Nanobody substitutions against a bacterial 4a-hydroxytetrahydrobiopterin dehydratase

Target, 4a-hydroxytetrahydrobiopterin dehydratase: MVLEAAELEKQLGDLPAWQCQSGRLVRTLTFRNFADALDFVNRVGKLAEEANHHPDILLHNWNQVTLTLWTHDAGGLTLLDVNLAHKIDAVAS

Starting nanobody: EVQLVESGGGLVQPGGSLTLSCAASGSISGLDFMAWYRQAPGKKRELVAGITDGDSTFYADSVKGRFTISRDNAKNSVYLQMNSLRAEDTAVYYCAVFIERPYSRLHWGQGTLVTVSS

Co-folded model of the target and the binder:
């Protein structure tokens, strides 16, 4: 179920590290080095596989990871995206 | 309301071992990710180890090979076996859990102090 605008705004208030861009949740993280960035990608991968919900993951600029969340089958943002974003934040620290 | 009961902290010599335990109860329908964080004086709180309800595990680099996280879903409990303890492991250790629905967010325990000293 695609989130209605009012509900999405409420959810984004609890996700300050994420930006909503064209119906997608986007976060970019910077790490000390490539190895730490890759380790984070693997942490995200484990979370995604267990949720059966997979973000776009871009490791770029050697130490940066950009994550993009949305629900393809719904054509927008759902609670699956919001819930995964919260889990990603927990393992990012 | 979610209740987290932590135990197992204390004073231990370098090279020693401790097991931390945390049991979750209350409004825990949708319990998912369980984790241990720690905060040493003057430092940011950091993830030490995490475990999903599917048993995938995550570890900070500083504890890999020395600490093991596990969970018992029947008891809604998470454990941290800490071996080969070092002075730099001294911190307050916090149990944290995600409760899904309607929104995932971390719920925090009060913390248990681990001191590694001669």
């Amino acid at each position: 179920m695609v989130l209605e605008a009012a509900e999405l705004e409420k959810q984004l208030g609890d996700l300050p590290a994420w930006q909503c861009q064209s119906g997608r949740l986007v976060r970019t993280l910077t790490f000390r080095n490539f190895a730490d960035a890759l380790d984070f990608v693997n942490r995200v991968g484990k979370l995604a596989e267990e949720a059966n919900h997979h973000p776009d993951i871009l490791l770029h600029n050697w130490n940066q990871v950009t994550l993009t969340l949305w629900t393809h089958d719904a054509g927008g943002l759902t609670l699956l995206d919001v819930n995964l974003a919260h889990k990603i934040d927990a393992v990012a620290s | 309301e979610v209740q987290l009961v932590e135990s197992g902290g204390g004073l231990v010599q370098p090279g020693g071992s401790l097991t931390l335990s945390c049991a979750a109860s209350g409004s825990i329908s949708g319990l998912d990710f369980m984790a241990w964080y720690r905060q040493a004086p003057g430092k940011k709180r950091e993830l030490v180890a995490g475990i999903t309800d599917g048993d995938s595990t995550f570890y900070a680099d500083s504890v890999k090979g020395r600490f093991t996280i596990s969970r018992d879903n029947a008891k809604n409990s998470v454990y941290l076996q800490m071996n080969s303890l070092r002075a730099e492991d001294t911190a307050v250790y916090y149990c944290a859990v995600f409760i899904e629905r309607p929104y995932s967010r971390l719920h925090w325990g009060q913390g248990t102090l681990v001191t590694v000293s001669s």

The site is mostly helical. The binder's CDR2 loop lies along target R43, K46, L47 and E50, while CDR1 meets target K87, A90 and V91. CDR3 covers target N83, H86 and K87 and reaches toward the target's N-terminus. Residues are numbered sequentially along each chain, without an antibody numbering scheme. All structures and binding effects here are computed, not measured.

Trial 1. What happens when the starting binder takes F to Y at position 58?

Result: Predicted affinity falls. Binder F58 rests against target R43, K46 and L47, and the variant cannot be placed reliably. The added hydroxyl may be awkward beside a leucine and the hydrocarbon stems of two basic residues.

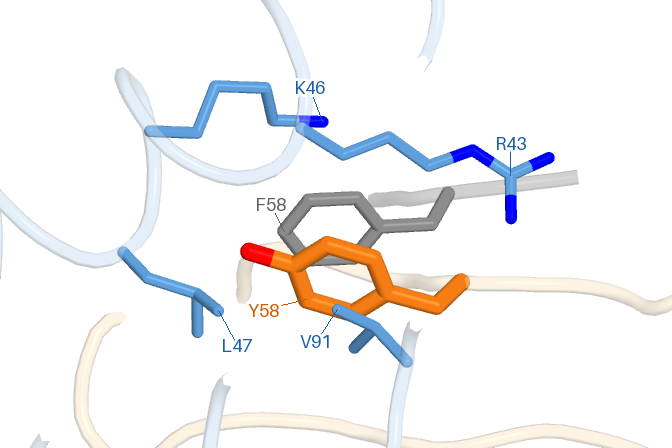
F to Y at binder position 58, with the old side chain gray, the new one orange, and target R43, K46, L47 and V91 blue. In every panel, a dashed line is a polar contact in that particular model; the text follows the consensus of the predictions, so the two can differ.

Trial 2. How do F to I at position 33 and T to R at position 52 fare together?

Result: Predicted affinity falls sharply. Binder F33 ordinarily covers target A90 and V91, while binder T52 hydrogen bonds to target E50. Arginine could in principle pair with that glutamate, but no dependable complex emerges. Its bulk, the missing ring or both may be responsible.

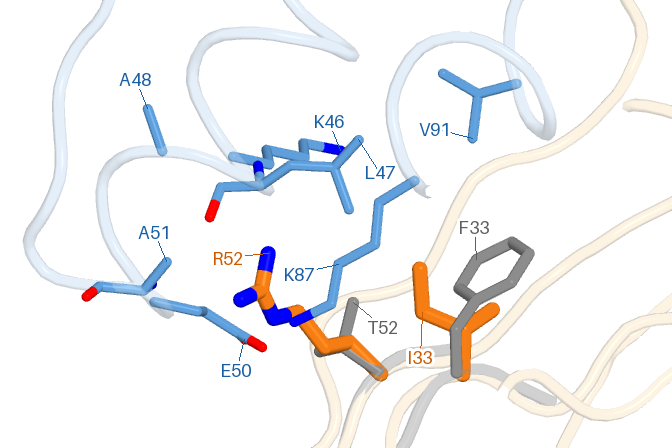
F to I at position 33 and T to R at position 52, overlaid on the earlier pose near target E50 and V91.

Trial 3. What about F to Y at position 33 with T to G at position 52?

Result: There is a large fall in predicted affinity, and the binder's placement is uncertain. Tyrosine would bring a polar group toward nonpolar target A90 and V91, and glycine has no hydroxyl to offer target E50.

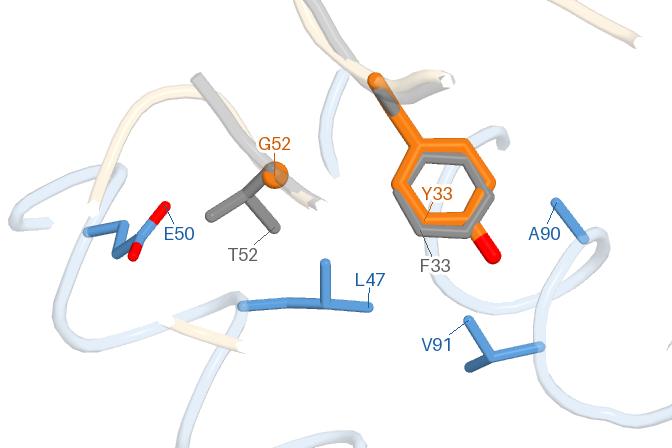
F to Y at position 33 and T to G at position 52, overlaid on the earlier pose near target E50, A90 and V91.

Trial 4. What does F to Q at position 58 do?

Result: Predicted affinity falls steeply, with no reliable pose. Glutamine fares worse than tyrosine, suggesting that the surface around target L47 prefers a broad ring to a flexible polar side chain.

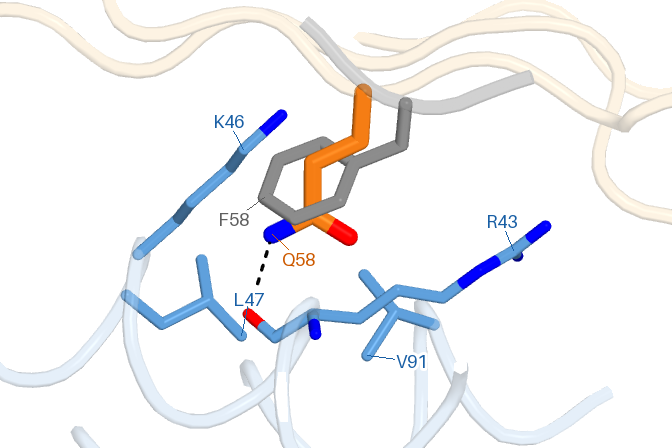
F to Q at position 58, beside target R43, K46, L47 and V91.

Trial 5. What follows from F to V at position 33 and F to Y at position 98?

Result: Predicted affinity falls a long way. The original rings meet neighboring patches, binder F98 lying against target H86, K87 and A90. Shrinking one and making the other more polar may loosen this packing, though the variant's contacts are unresolved.

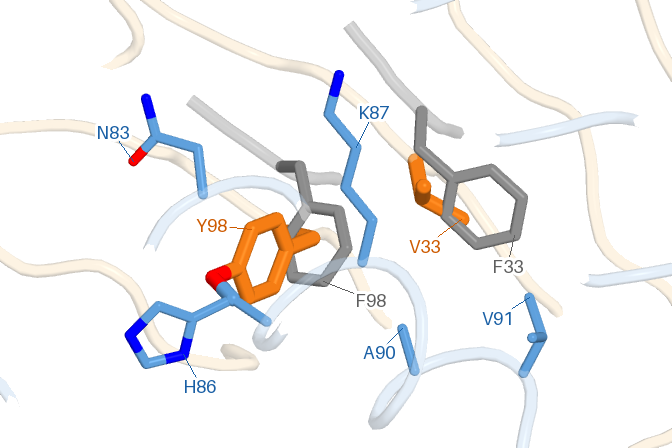
F to V at position 33 and F to Y at position 98, beside target H86, K87, A90 and V91.

Trial 6. How does F to Y at position 58 fare with S to N at position 104?

Result: The fall in predicted affinity is large, and no clear pose remains. Binder S104 sits against target N83 and H86, hydrogen bonding to the latter through its backbone. The pair fares worse than the tyrosine alone, so asparagine probably adds a cost.

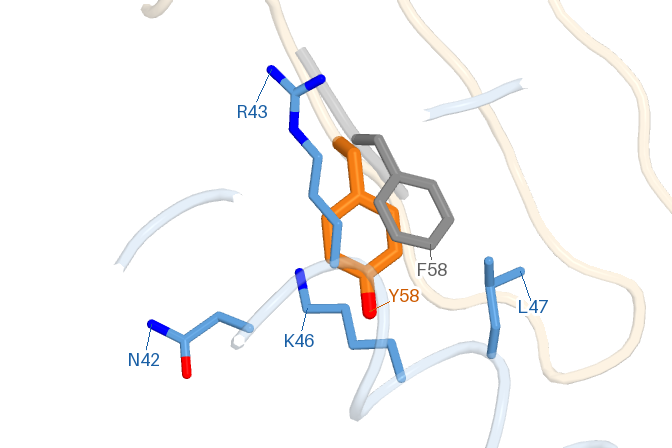
F to Y at position 58, overlaid on the earlier pose near target R43, K46 and L47.

Trial 7. What if F to Y at position 58 comes with Y to G at position 103?

Result: Predicted affinity falls. Binder Y103 hydrogen bonds to target E7 and touches target Q11 and L79, using a side chain that glycine lacks. The variant has no trustworthy pose, but its decline resembles trial 1, hinting that those contacts contribute little.

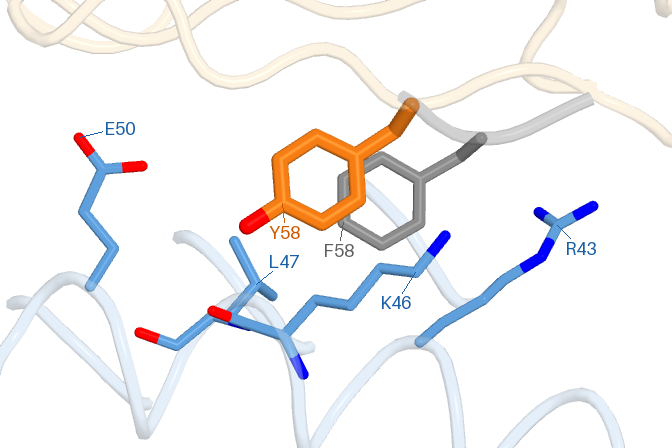
F to Y at position 58, beside target R43, K46, L47 and E50.

Trial 8. What does Y to R at position 103 do?

Result: Predicted affinity rises, and this becomes the best design so far. Binder R103 trades the tyrosine's contacts for a salt bridge with target D14, which a long, positive side chain seems well suited to reach. Nearby, binder F98 gains target N83 and leaves A90, while binder E100 loses its salt bridge to target K87.

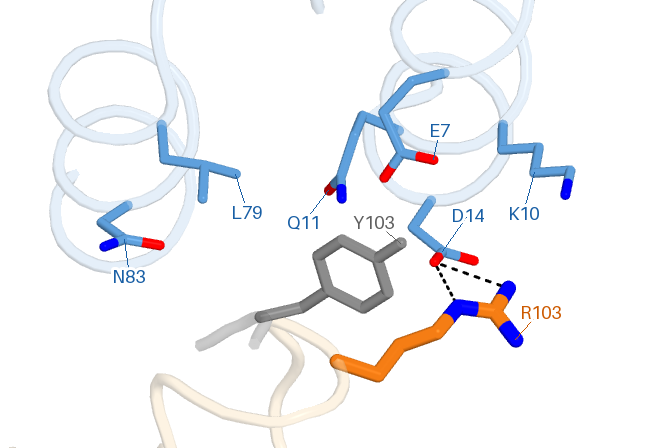
Y to R at position 103, beside target E7, K10, Q11 and D14.

Trial 9. With binder R103 retained, what comes of D to G at position 32 and D to E at position 55?

Result: Predicted affinity falls heavily, and the complex is no longer well defined. Binder D32 forms a salt bridge with target K87, whereas binder D55 only grazes target E50. Losing the bridge is a plausible cause, but neither substitution is tested alone.

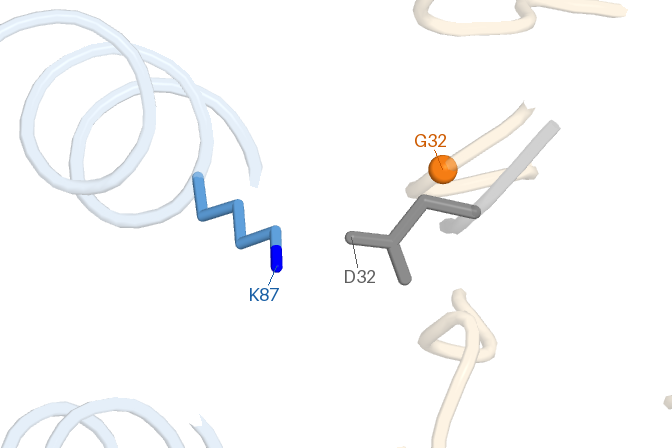
D to G at position 32, beside target K87.

Trial 10. How do L to I at position 31 and S to P at position 104 fare?

Result: Predicted affinity rises, and both are carried forward. Neither residue at binder position 31 keeps a consistent target contact. At 104, proline gives up serine's hydrogen bond to target N83, nestles against target V82 and N83, and preserves the backbone hydrogen bond to target H86. Its compact ring may also steady the loop, although the gain belongs to the pair.

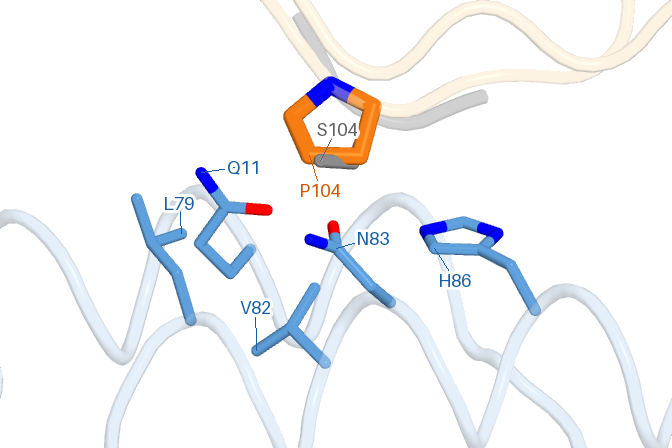
S to P at position 104, beside target V82, N83 and H86.

Trial 11. What is the effect of T to N at position 52?

Result: Predicted affinity falls sharply. Binder T52 both presses against target E50 and hydrogen bonds to it. Asparagine can also donate hydrogen bonds, yet gives no reliable placement, suggesting that threonine's short, branched shape matters too.

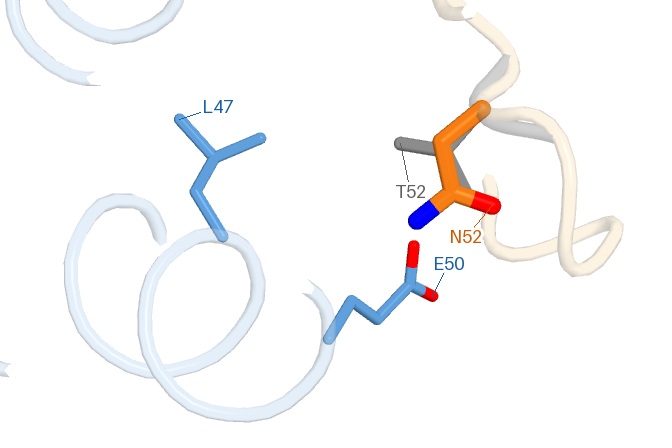
T to N at position 52, overlaid on the earlier pose near target L47 and E50.

Trial 12. What happens with P to M at position 104?

Result: Predicted affinity falls far below that of the best design so far. Methionine keeps the backbone hydrogen bond and lies against target N83, H86 and K87, but leaves V82. Binder F98 and E100 both lose contact with target N83. The longer, more flexible residue may disturb its neighbors.

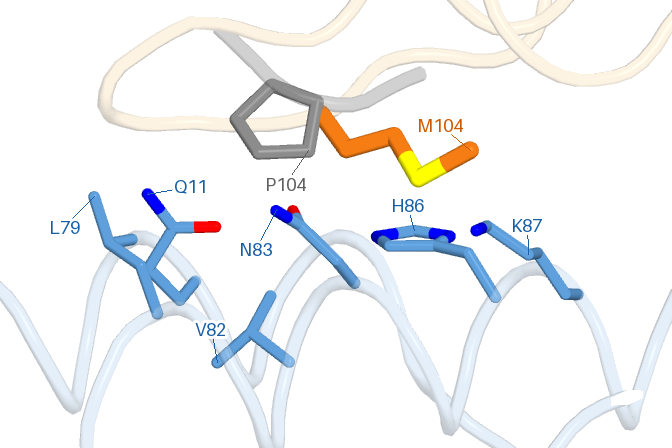
P to M at position 104, beside target V82, N83, H86 and K87.

Trial 13. What about T to K at position 52 with F to L at position 58?

Result: A steep fall in predicted affinity follows, with no settled pose. Lysine complements target E50 in charge but may be too long. Leucine is hydrophobic but may not span target R43, K46, L47 and V91 as binder F58 does.

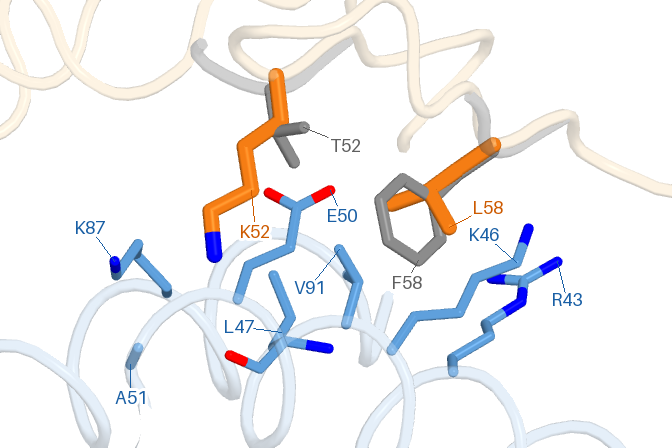
T to K at position 52 and F to L at position 58, overlaid on the earlier pose near target R43, K46, L47 and E50.

Trial 14. What follows from D to G at position 55 and F to I at position 98?

Result: Predicted affinity rises, and both join the best design so far. Binder D55 has no persistent contact beforehand, and G55 just brushes target E50. Binder I98 keeps the packing against target H86 and K87 but loses N83, as does binder E100. Binder D61 also ceases to sit near the like-charged target D36. Less repulsion between acidic groups may help, but the contacts do not clearly explain the gain.

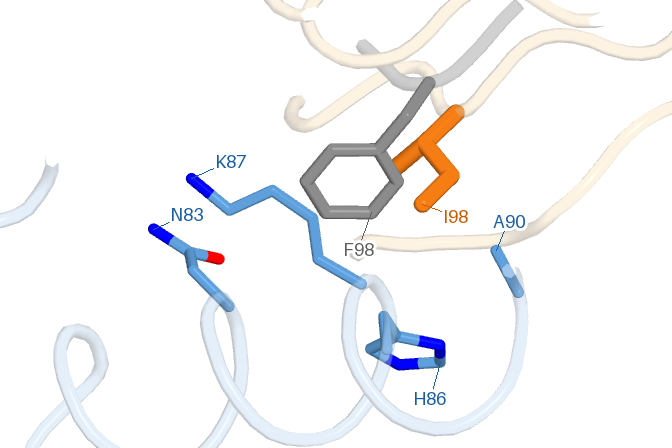
F to I at position 98, beside target N83, H86, K87 and A90.

Trial 15. How do F to P at position 58 and P to T at position 104 fare?

Result: Predicted affinity falls greatly, leaving the pose uncertain. The binder loses both the aromatic ring over target L47 and the proline against target V82 and H86. Proline at 58 might also distort the flanking backbone, where binder T57 and Y59 hydrogen bond to target K46 and R43.

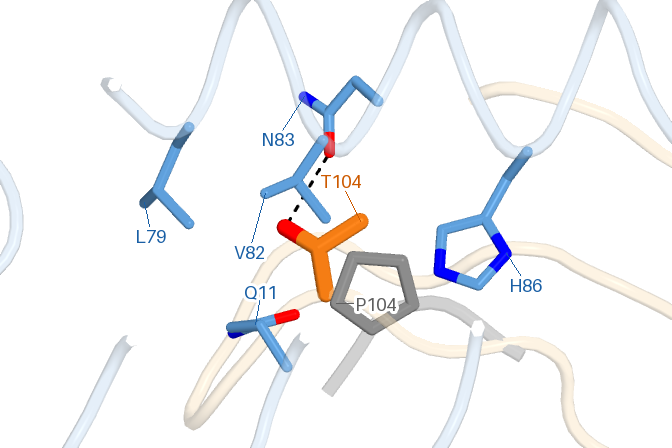
P to T at position 104, beside target V82, N83 and H86.

Trial 16. What comes of F to S at position 33 and G to H at position 54?

Result: The pair brings a large fall in predicted affinity. Serine is probably too small to replace binder F33 against target K87, A90 and V91, and histidine adds bulk where binder G54 skims target E50. The variant's own contacts cannot be established.

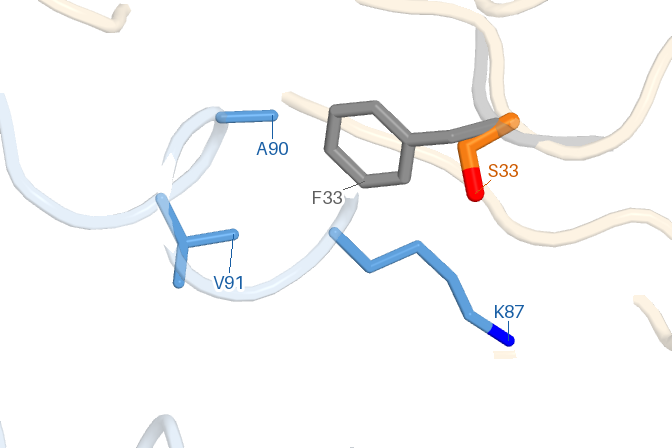
F to S at position 33, overlaid on the earlier pose near target K87, A90 and V91.

Trial 17. What does T to H at position 52 do?

Result: Predicted affinity falls steeply, and no dependable complex emerges. Like asparagine, histidine can hydrogen bond but apparently cannot reproduce threonine's close fit against target E50.

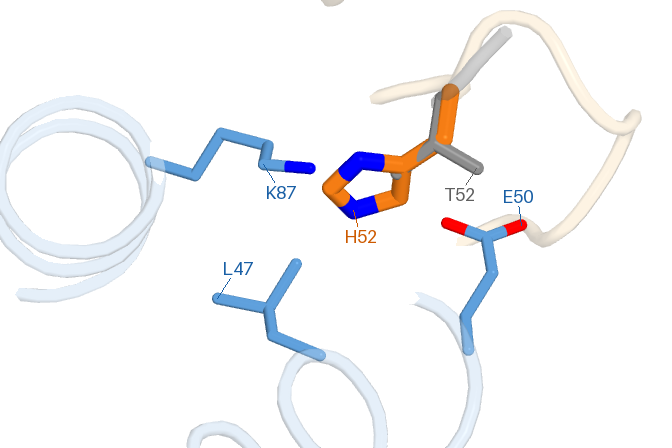
T to H at position 52, overlaid on the earlier pose near target L47, E50 and K87.

Trial 18. What is the effect of D to T at position 53?

Result: Predicted affinity holds about level, and the substitution is not kept. Binder D53 has no lasting target contact, and threonine only grazes target E50. Binder S56 loses a hydrogen bond to target E50 while binder E100 regains target N83, changes that may offset each other.

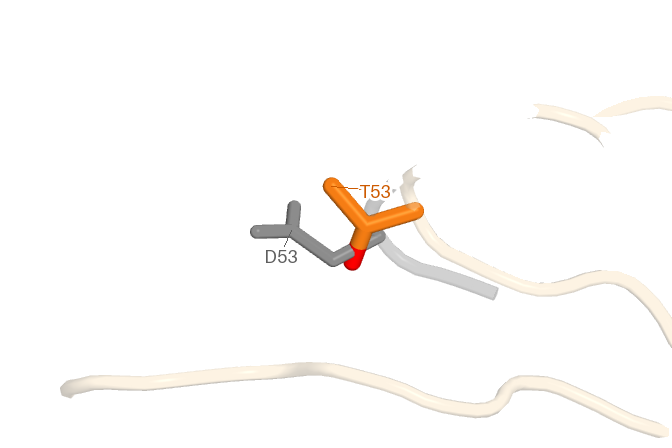
D to T at position 53, with no target residue near enough to draw.

Trial 19. What happens with F to D at position 58 and R to H at position 103?

Result: Predicted affinity falls sharply, and the binder cannot be placed with confidence. Aspartate offers a negative charge to target R43 and K46 but removes the ring's packing surface. Histidine, shorter and mostly neutral, is unlikely to preserve binder R103's salt bridge to target D14 or its hydrogen bond to the backbone of target K10.

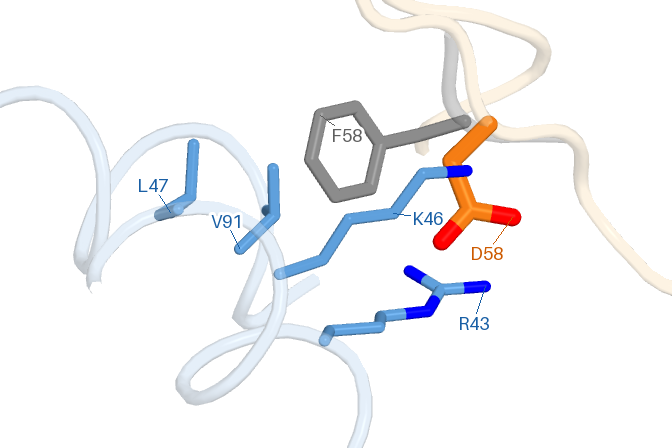
F to D at position 58, overlaid on the earlier pose near target R43, K46, L47 and V91.

The best design overall comes from trial 14: EVQLVESGGGLVQPGGSLTLSCAASGSISGIDFMAWYRQAPGKKRELVAGITDGGSTFYADSVKGRFTISRDNAKNSVYLQMNSLRAEDTAVYYCAVIIERPRPRLHWGQGTLVTVSS

It carries L to I at position 31, D to G at position 55, F to I at position 98, Y to R at position 103 and S to P at position 104. Its predicted affinity is far above the starting design's, and its interface is modelled with moderate confidence.

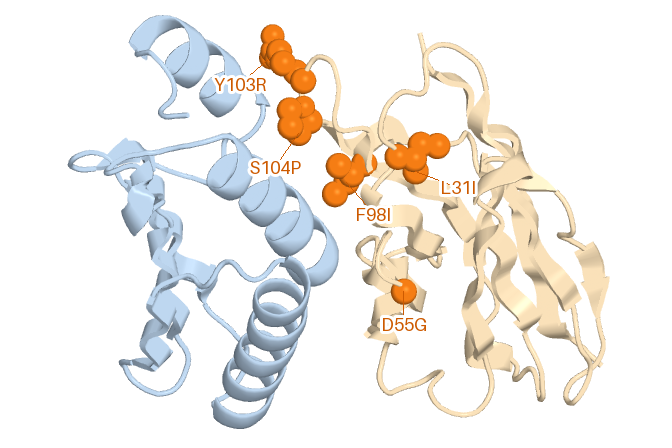
The whole final complex, with the target pale blue, the binder pale orange and side chains that differ from the start as orange spheres.

Against this target, the predictions favor a binder with phenylalanine at 58 to cover target R43, K46, L47 and V91, and a compact threonine at 52 to hydrogen bond to target E50. They also favor a long, positive arginine at 103 for target D14 and a small, rigid proline at 104 beside target V82 and H86. On paired evidence only, they support keeping binder F33 over target A90 and V91, keeping binder D32 opposite target K87, and combining binder G55 with I98. The changes to avoid are polar groups or loss of the ring at binder position 58, bulkier residues at 52 even when they can hydrogen bond, and a long, flexible side chain at 104.